User: The target is small ribosomal subunit protein bS16c: MVKLRLKRYGRKQQNTYRIVAIDAQSRREGRALEEVGFYNLRKDQTQLDILAIVNLIREGAQPTETVYDILRKAGIFERIKANP
The starting antibody Fv, numbered sequentially along each chain: VH: QVQLQQSDAELVKPGASVKISCKASGYTFTSYSMHWVKQKPEQGLEWIGYILPYHGNAKYNEKFKGKATLTADKSSSTAYMQLNSLTSEDSAVYFCKMILKHYWGQGTTLTVSS VL: DIVMTQSQKFMSTSLGNRVSVTCKASQNARSFIAWFQQKPGQSPKTLIYSAKNRHSGVPDRFTGSGSGTDFTLTINNVQSEDLAEYFCQQYFGLPLTFGGGTKLEIK

Co-folded model of the target and the binder:
Amino acid sequence: MVKLRLKRYGRKQQNTYRIVAIDAQSRREGRALEEVGFYNLRKDQTQLDILAIVNLIREGAQPTETVYDILRKAGIFERIKANP
Amino acid sequence: QVQLQQSDAELVKPGASVKISCKASGYTFTSYSMHWVKQKPEQGLEWIGYILPYHGNAKYNEKFKGKATLTADKSSSTAYMQLNSLTSEDSAVYFCKMILKHYWGQGTTLTVSS
Amino acid sequence: DIVMTQSQKFMSTSLGNRVSVTCKASQNARSFIAWFQQKPGQSPKTLIYSAKNRHSGVPDRFTGSGSGTDFTLTINNVQSEDLAEYFCQQYFGLPLTFGGGTKLEIK
């Protein structure tokens, strides 16, 4: 199962995150498969690879609650519904 | 400092195949999708497809299915695009591009001439 | 497909002026719009991403605005090095699509 989750970017208290895909079922468990976005919590800014995210979700990837909210605000799920 | 270094210009005959390379540096190659874009003089830009280097999975614009094949070599941090059955309509500049970070390769000019 | 239309293929201006390049999407692209500058013989360079955010190293005389279907790149205080072609691109829907380009000439 692939999960979409936040992973802290860099160091300190920069409040910046990567949005990563992780294969929890792999023997190489815990290693990120892909990085599909950046999120700056302080400025509420996102940079997303929409195509990679849509593809991963269609293949069964499960976003965490926080990532889900980021994707919902970005219109990702509306895009998926419009072109199933 | 992200860099996408593409292979040199190619001059080829109709019917041949060509393989254009895009070597990535300054970031973790396997973590980001790599996209390919075609630019013809006076006809603008067309998206060809992308590859996810970690898995080697590719997705294509319907217009380029059968024409283009995208691959990646993780050990050399290099993405490849092969173009088959070349015609004069394939003469163009081809770019590799990251969508997430919005960096472009320098372009590879392909000329198909009889 | 989301069709990106740049209605003006050519624009002419003088140094120091303000110009606006427009781009219209045939469907709601939200804010997933990028703007590129391309000079003859060169690769495109990204100016704006997410409709409004300047890419690294881009002078603040370049600004992006709009959301949904109507987008604008504004160049304030036009400089001689701004002689180029400007493209918009949507990256919300498949396939990714580009505007036809706007060539900026400086008198």
Where is the site?

Reply: It spans the target's strand residues L33 to F38 and Q45 to L48, loop residues D49 and G75, and helical residues including I50, L51, A74, E78 and R79. All structures and binding effects here are computed, not measured. Each candidate is compared with the template, the best design so far.

User: What does heavy Y54R do in CDR-H2?

Reply: The starting design has no reliable pose, so Y54 has no contacts to describe. Computed binding goes up, and this candidate becomes the template. R54 lies against target L33 and E34 and forms a salt bridge with E34, which may help anchor the antibody.

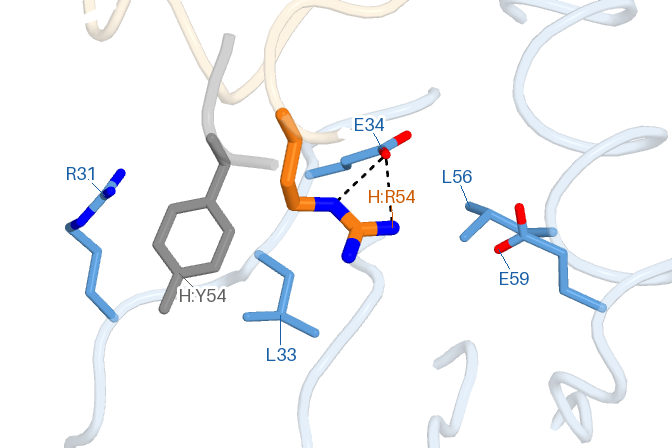
Heavy Y54R near target L33 and E34, with the old side chain gray, the new one orange and the target blue. Dashes in these pictures mark polar contacts in a single prediction; some don't hold up in repeat predictions, and the text doesn't count them.

User: And light S31T/L94E?

Reply: S31 in CDR-L1 has no stable contact, while L94 in CDR-L3 rests on target L51. Computed binding goes up sharply, so both substitutions join the template. T31 still makes no lasting contact, E94 stays on L51, and heavy W47 now meets L51 too. These contacts hardly explain so large a gain, and neither substitution can be credited alone.

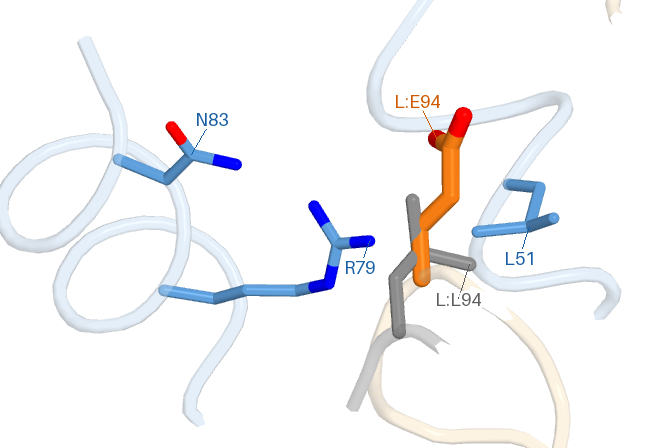
Light L94E with target L51, R79 and N83.

User: Next door, light G93 only grazes target L51 and R79. What about G93D?

Reply: Computed binding is essentially unchanged, and the template keeps glycine. D93 forms a salt bridge with R79, but the cost of stripping water from the charges may cancel the benefit.

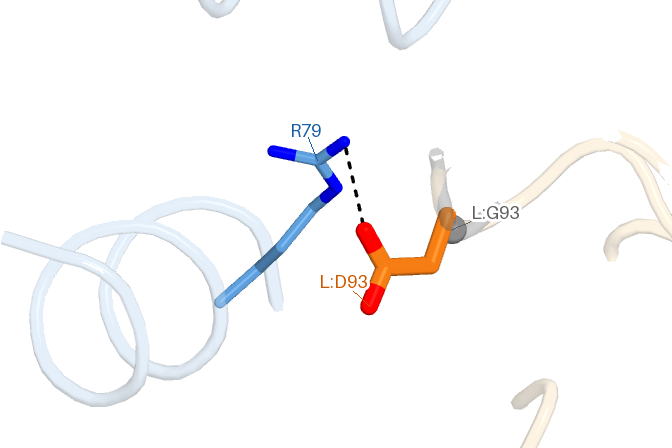
Light G93D with target R79.

User: How does light Y91W/F92Y fare in the same loop?

Reply: Y91 brushes target L48 and I50. F92 sits against G75 and R79, its backbone hydrogen-bonding to R79. The pair is computed to be unfavorable. W91 packs against I50, and the new side chains hydrogen-bond to the backbones of L48 and G75, but light S50 loses its bond to the target's T46 backbone. The larger groups may nudge the light chain out of place.

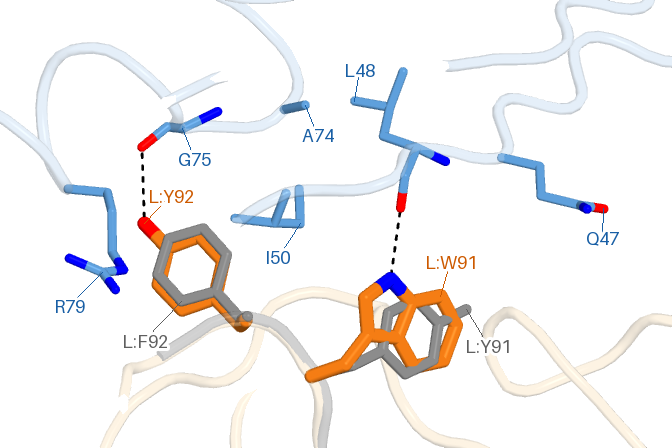
Light Y91W/F92Y with target L48, I50, G75 and R79.

User: Light F32, in CDR-L1, nestles against target L48, I50 and A74. What happens with F32Y?

Reply: Computed binding goes down. Y32 touches the same residues, and its hydroxyl gains no hydrogen bond to the target. A polar group probably suits this nonpolar patch poorly.

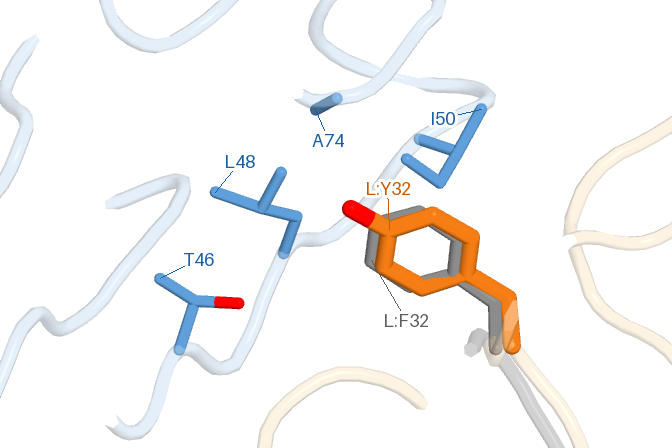
Light F32Y with target L48, I50 and A74.

User: What about heavy Y32M with light F92P?

Reply: Heavy Y32, in CDR-H1, leans on target E35 and hydrogen-bonds to it, while light F92 holds G75 and R79. This combination is computed to be strongly unfavorable. M32 touches E35 without the hydrogen bond. P92 meets I50 and R79, but proline has no backbone NH, and the bond to R79 disappears. Either loss could matter, despite new contacts from light R30.

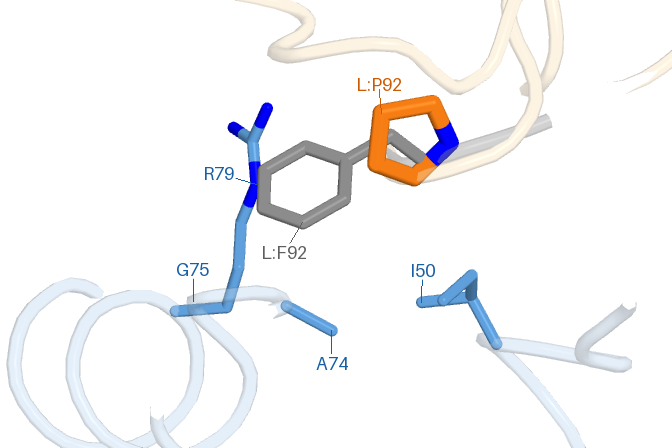
Light F92P with target I50, A74, G75 and R79.

User: And light F32W/L96S?

Reply: F32 covers the nonpolar patch, and L96 in CDR-L3 contacts target L51. Computed binding goes down steeply. W32 keeps the patch, reaches T46 and bonds to the A74 backbone, but S96 scarcely reaches L51, and light N53 loses its bond to target Q45. Lost packing on L51 or crowding by tryptophan could be responsible.

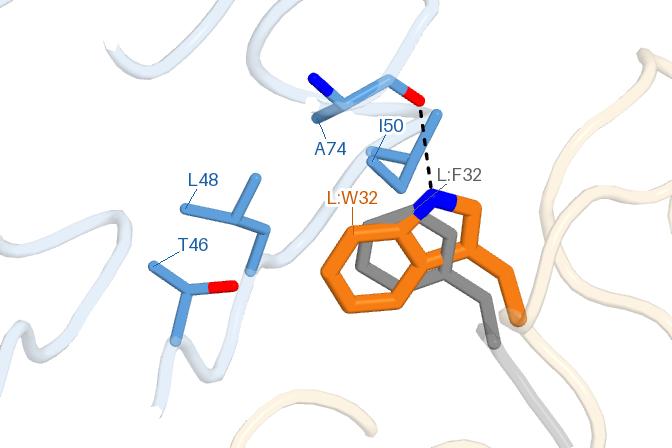
Light F32W with target T46, L48, I50 and A74.

User: What does heavy Y32E with light S50Q do?

Reply: Y32 bonds to target E35, and S50 in CDR-L2 to the T46 backbone. The result is a large drop in computed binding. Q50 keeps its bond and adds packing on T46, whereas E32 is almost out of contact with E35. Repulsion between the glutamates is plausible, though the substitutions are not separated.

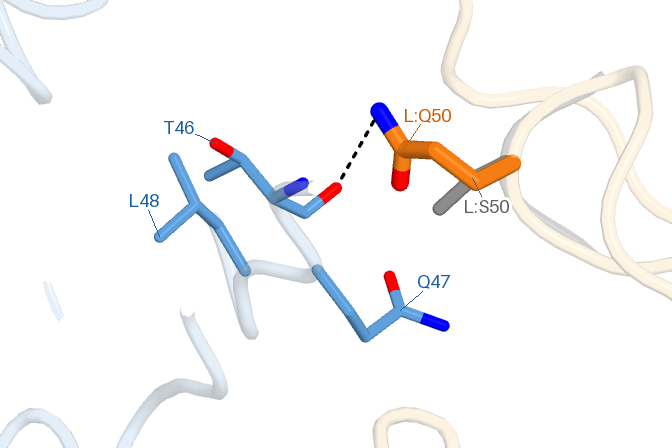
Light S50Q with target T46, Q47 and L48.

User: Heavy L100, in CDR-H3, fits against target V36 to F38 and Q47 to D49, with a backbone bond to Q47. How about L100Q?

Reply: That is computed to be highly unfavorable. Q100 hydrogen-bonds to the backbones of Q47 and D49, but the broad packing is gone. Polar bonds apparently cannot replace a leucine fitted between these strands.

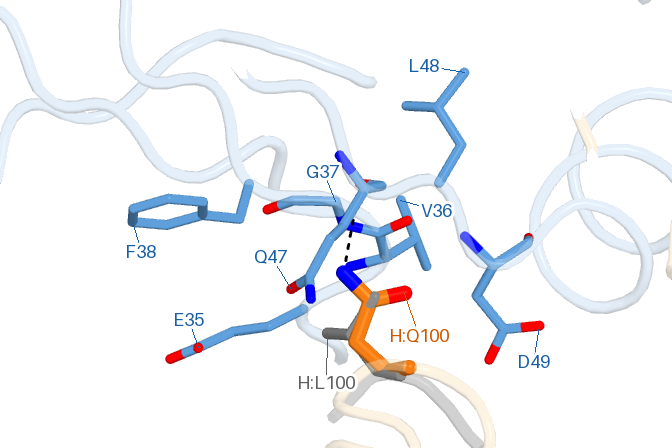
Heavy L100Q with target V36, G37, F38, Q47, L48 and D49.

User: And heavy L52N/K101Y?

Reply: L52 in CDR-H2 touches target E34. K101 in CDR-H3 touches F38 but lies near the like-charged R18. Computed binding goes up, and both enter the template. N52 hydrogen-bonds to E34, while Y101 bonds to E35 and packs against E35 and F38. Light Y49 gains contact with F38, and light E94 forms a salt bridge with R79. Better polar pairing and relief of repulsion may both contribute.

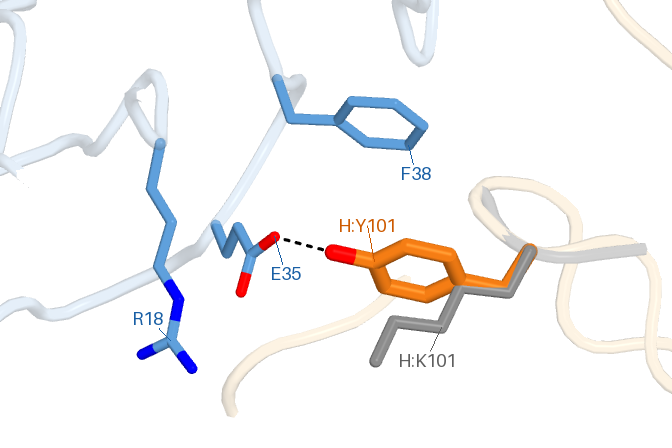
Heavy K101Y with target R18, E35 and F38.

User: Heavy R54 pairs with target E34, and light R30 in CDR-L1 with E78. What about heavy R54D with light R30M?

Reply: Computed binding goes down a long way. Both salt bridges vanish, leaving only glancing contacts, and heavy Y101 loses its packing on E35 and F38. The aspartate may also be repelled by the acidic strand.

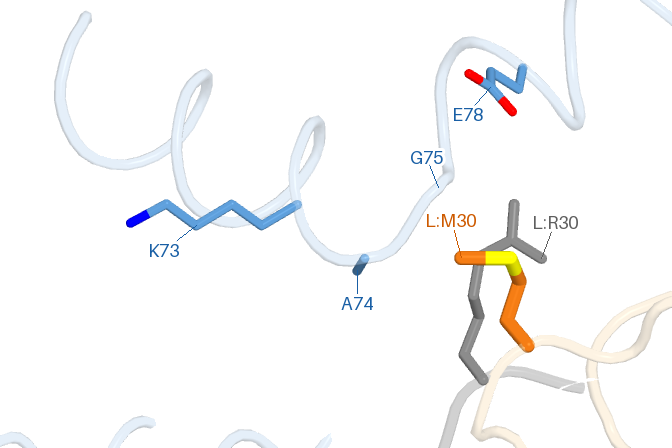
Light R30M with target K73, A74, G75 and E78.

User: How does light N53R/E94Y compare?

Reply: N53 in CDR-L2 rests on target Q45, and E94 pairs with R79. The candidate is computed to be very unfavorable. R53 adds a bond to the D44 backbone, and Y94 contacts L51 and bonds to N55. However, the salt bridge is lost, and heavy W47 and Y50 leave L51, perhaps displaced by the new ring.

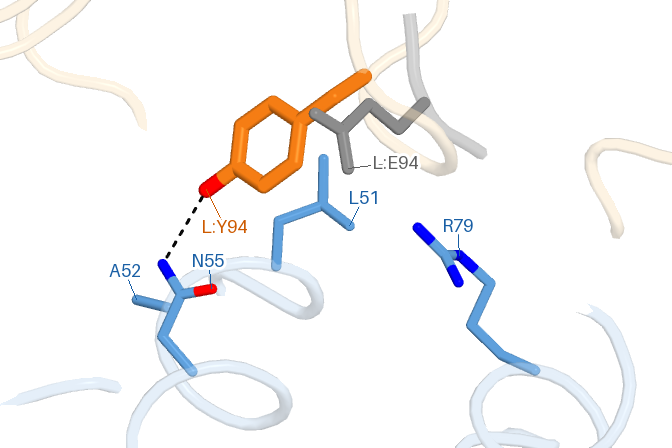
Light E94Y with target L51, A52, N55 and R79.

User: What about heavy S33W/L100F?

Reply: S33 in CDR-H1 hydrogen-bonds to target D49, and L100 sits between the strands. Computed binding goes down heavily. The pose shifts, and neither new residue holds a stable contact, suggesting that one or both rings are too bulky.

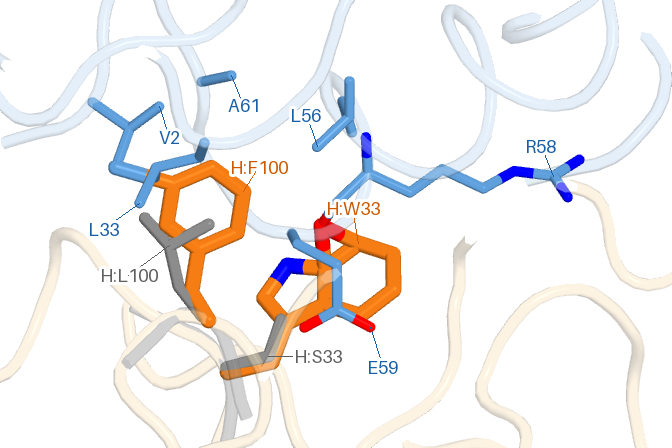
Heavy S33W/L100F with target L33, L56, R58 and E59, the old binder overlaid on the new pose.

User: Heavy I99, in CDR-H3, lies against target D49. What does I99T do?

Reply: Computed binding holds about level, so isoleucine stays. T99 keeps the contact and adds a hydrogen bond to D49, which may merely replace bonds to water.

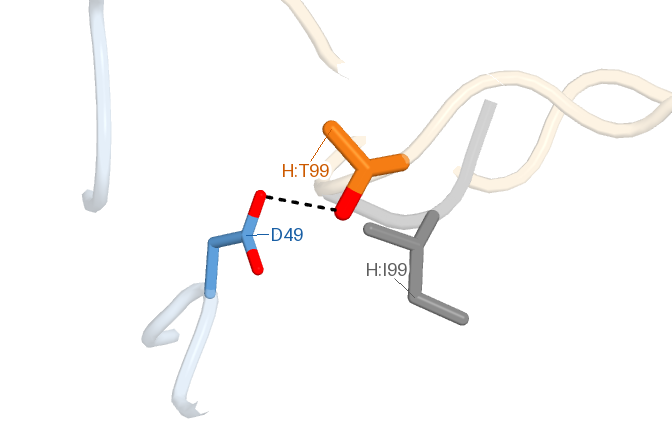
Heavy I99T with target D49.

User: And light R30L, at the residue paired with target E78?

Reply: It is computed to be unfavorable. L30 only skims A74 and G75, and the salt bridge is gone, as are heavy W47's contact with L51 and light F92's with G75. This single substitution suggests that the charge pair matters.

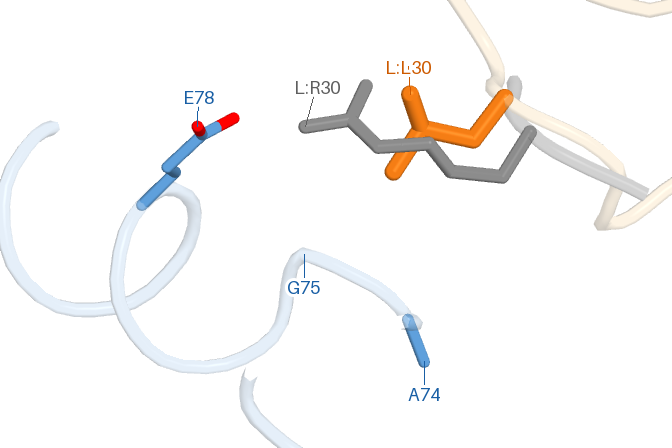
Light R30L with target A74, G75 and E78.

User: Which design is best overall?

Reply: The template carrying heavy L52N/Y54R/K101Y and light S31T/L94E. It has a confidently predicted interface, and computed binding is far above the start.

Its sequence is: VH: QVQLQQSDAELVKPGASVKISCKASGYTFTSYSMHWVKQKPEQGLEWIGYINPRHGNAKYNEKFKGKATLTADKSSSTAYMQLNSLTSEDSAVYFCKMILYHYWGQGTTLTVSS VL: DIVMTQSQKFMSTSLGNRVSVTCKASQNARTFIAWFQQKPGQSPKTLIYSAKNRHSGVPDRFTGSGSGTDFTLTINNVQSEDLAEYFCQQYFGEPLTFGGGTKLEIK

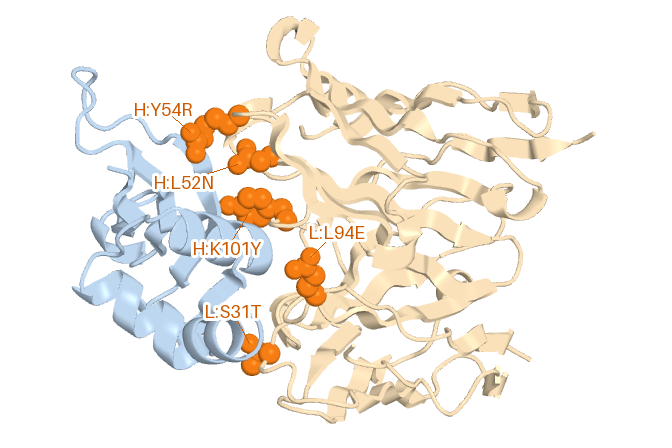
The final complex, with the target pale blue, the binder pale orange and side chains differing from the start as orange spheres.

User: So what does this target want from a binder?

Reply: The predictions favor snug nonpolar packing: leucine at heavy 100 between the strands, and phenylalanine at light 32 on target L48, I50 and A74. Heavy W47, heavy Y50 and light L96 surround target L51, and light F92 covers G75 and R79.

Around that core, they favor matched charges, with arginine at heavy 54 for target E34, arginine at light 30 for E78, and glutamate at light 94 near R79. Neutral hydrogen-bonding side chains complete the modelled interface: heavy N52 for target E34, heavy Y32 and Y101 for E35, and heavy S33 for D49.

They argue against adding polar groups at heavy 100 or light 32 and against removing those arginines. With less certainty, since the substitutions come in pairs, they also disfavor acids facing E34 and E35 and bulky rings at heavy 33 and 100. An extra hydrogen bond or salt bridge does not by itself ensure better computed binding.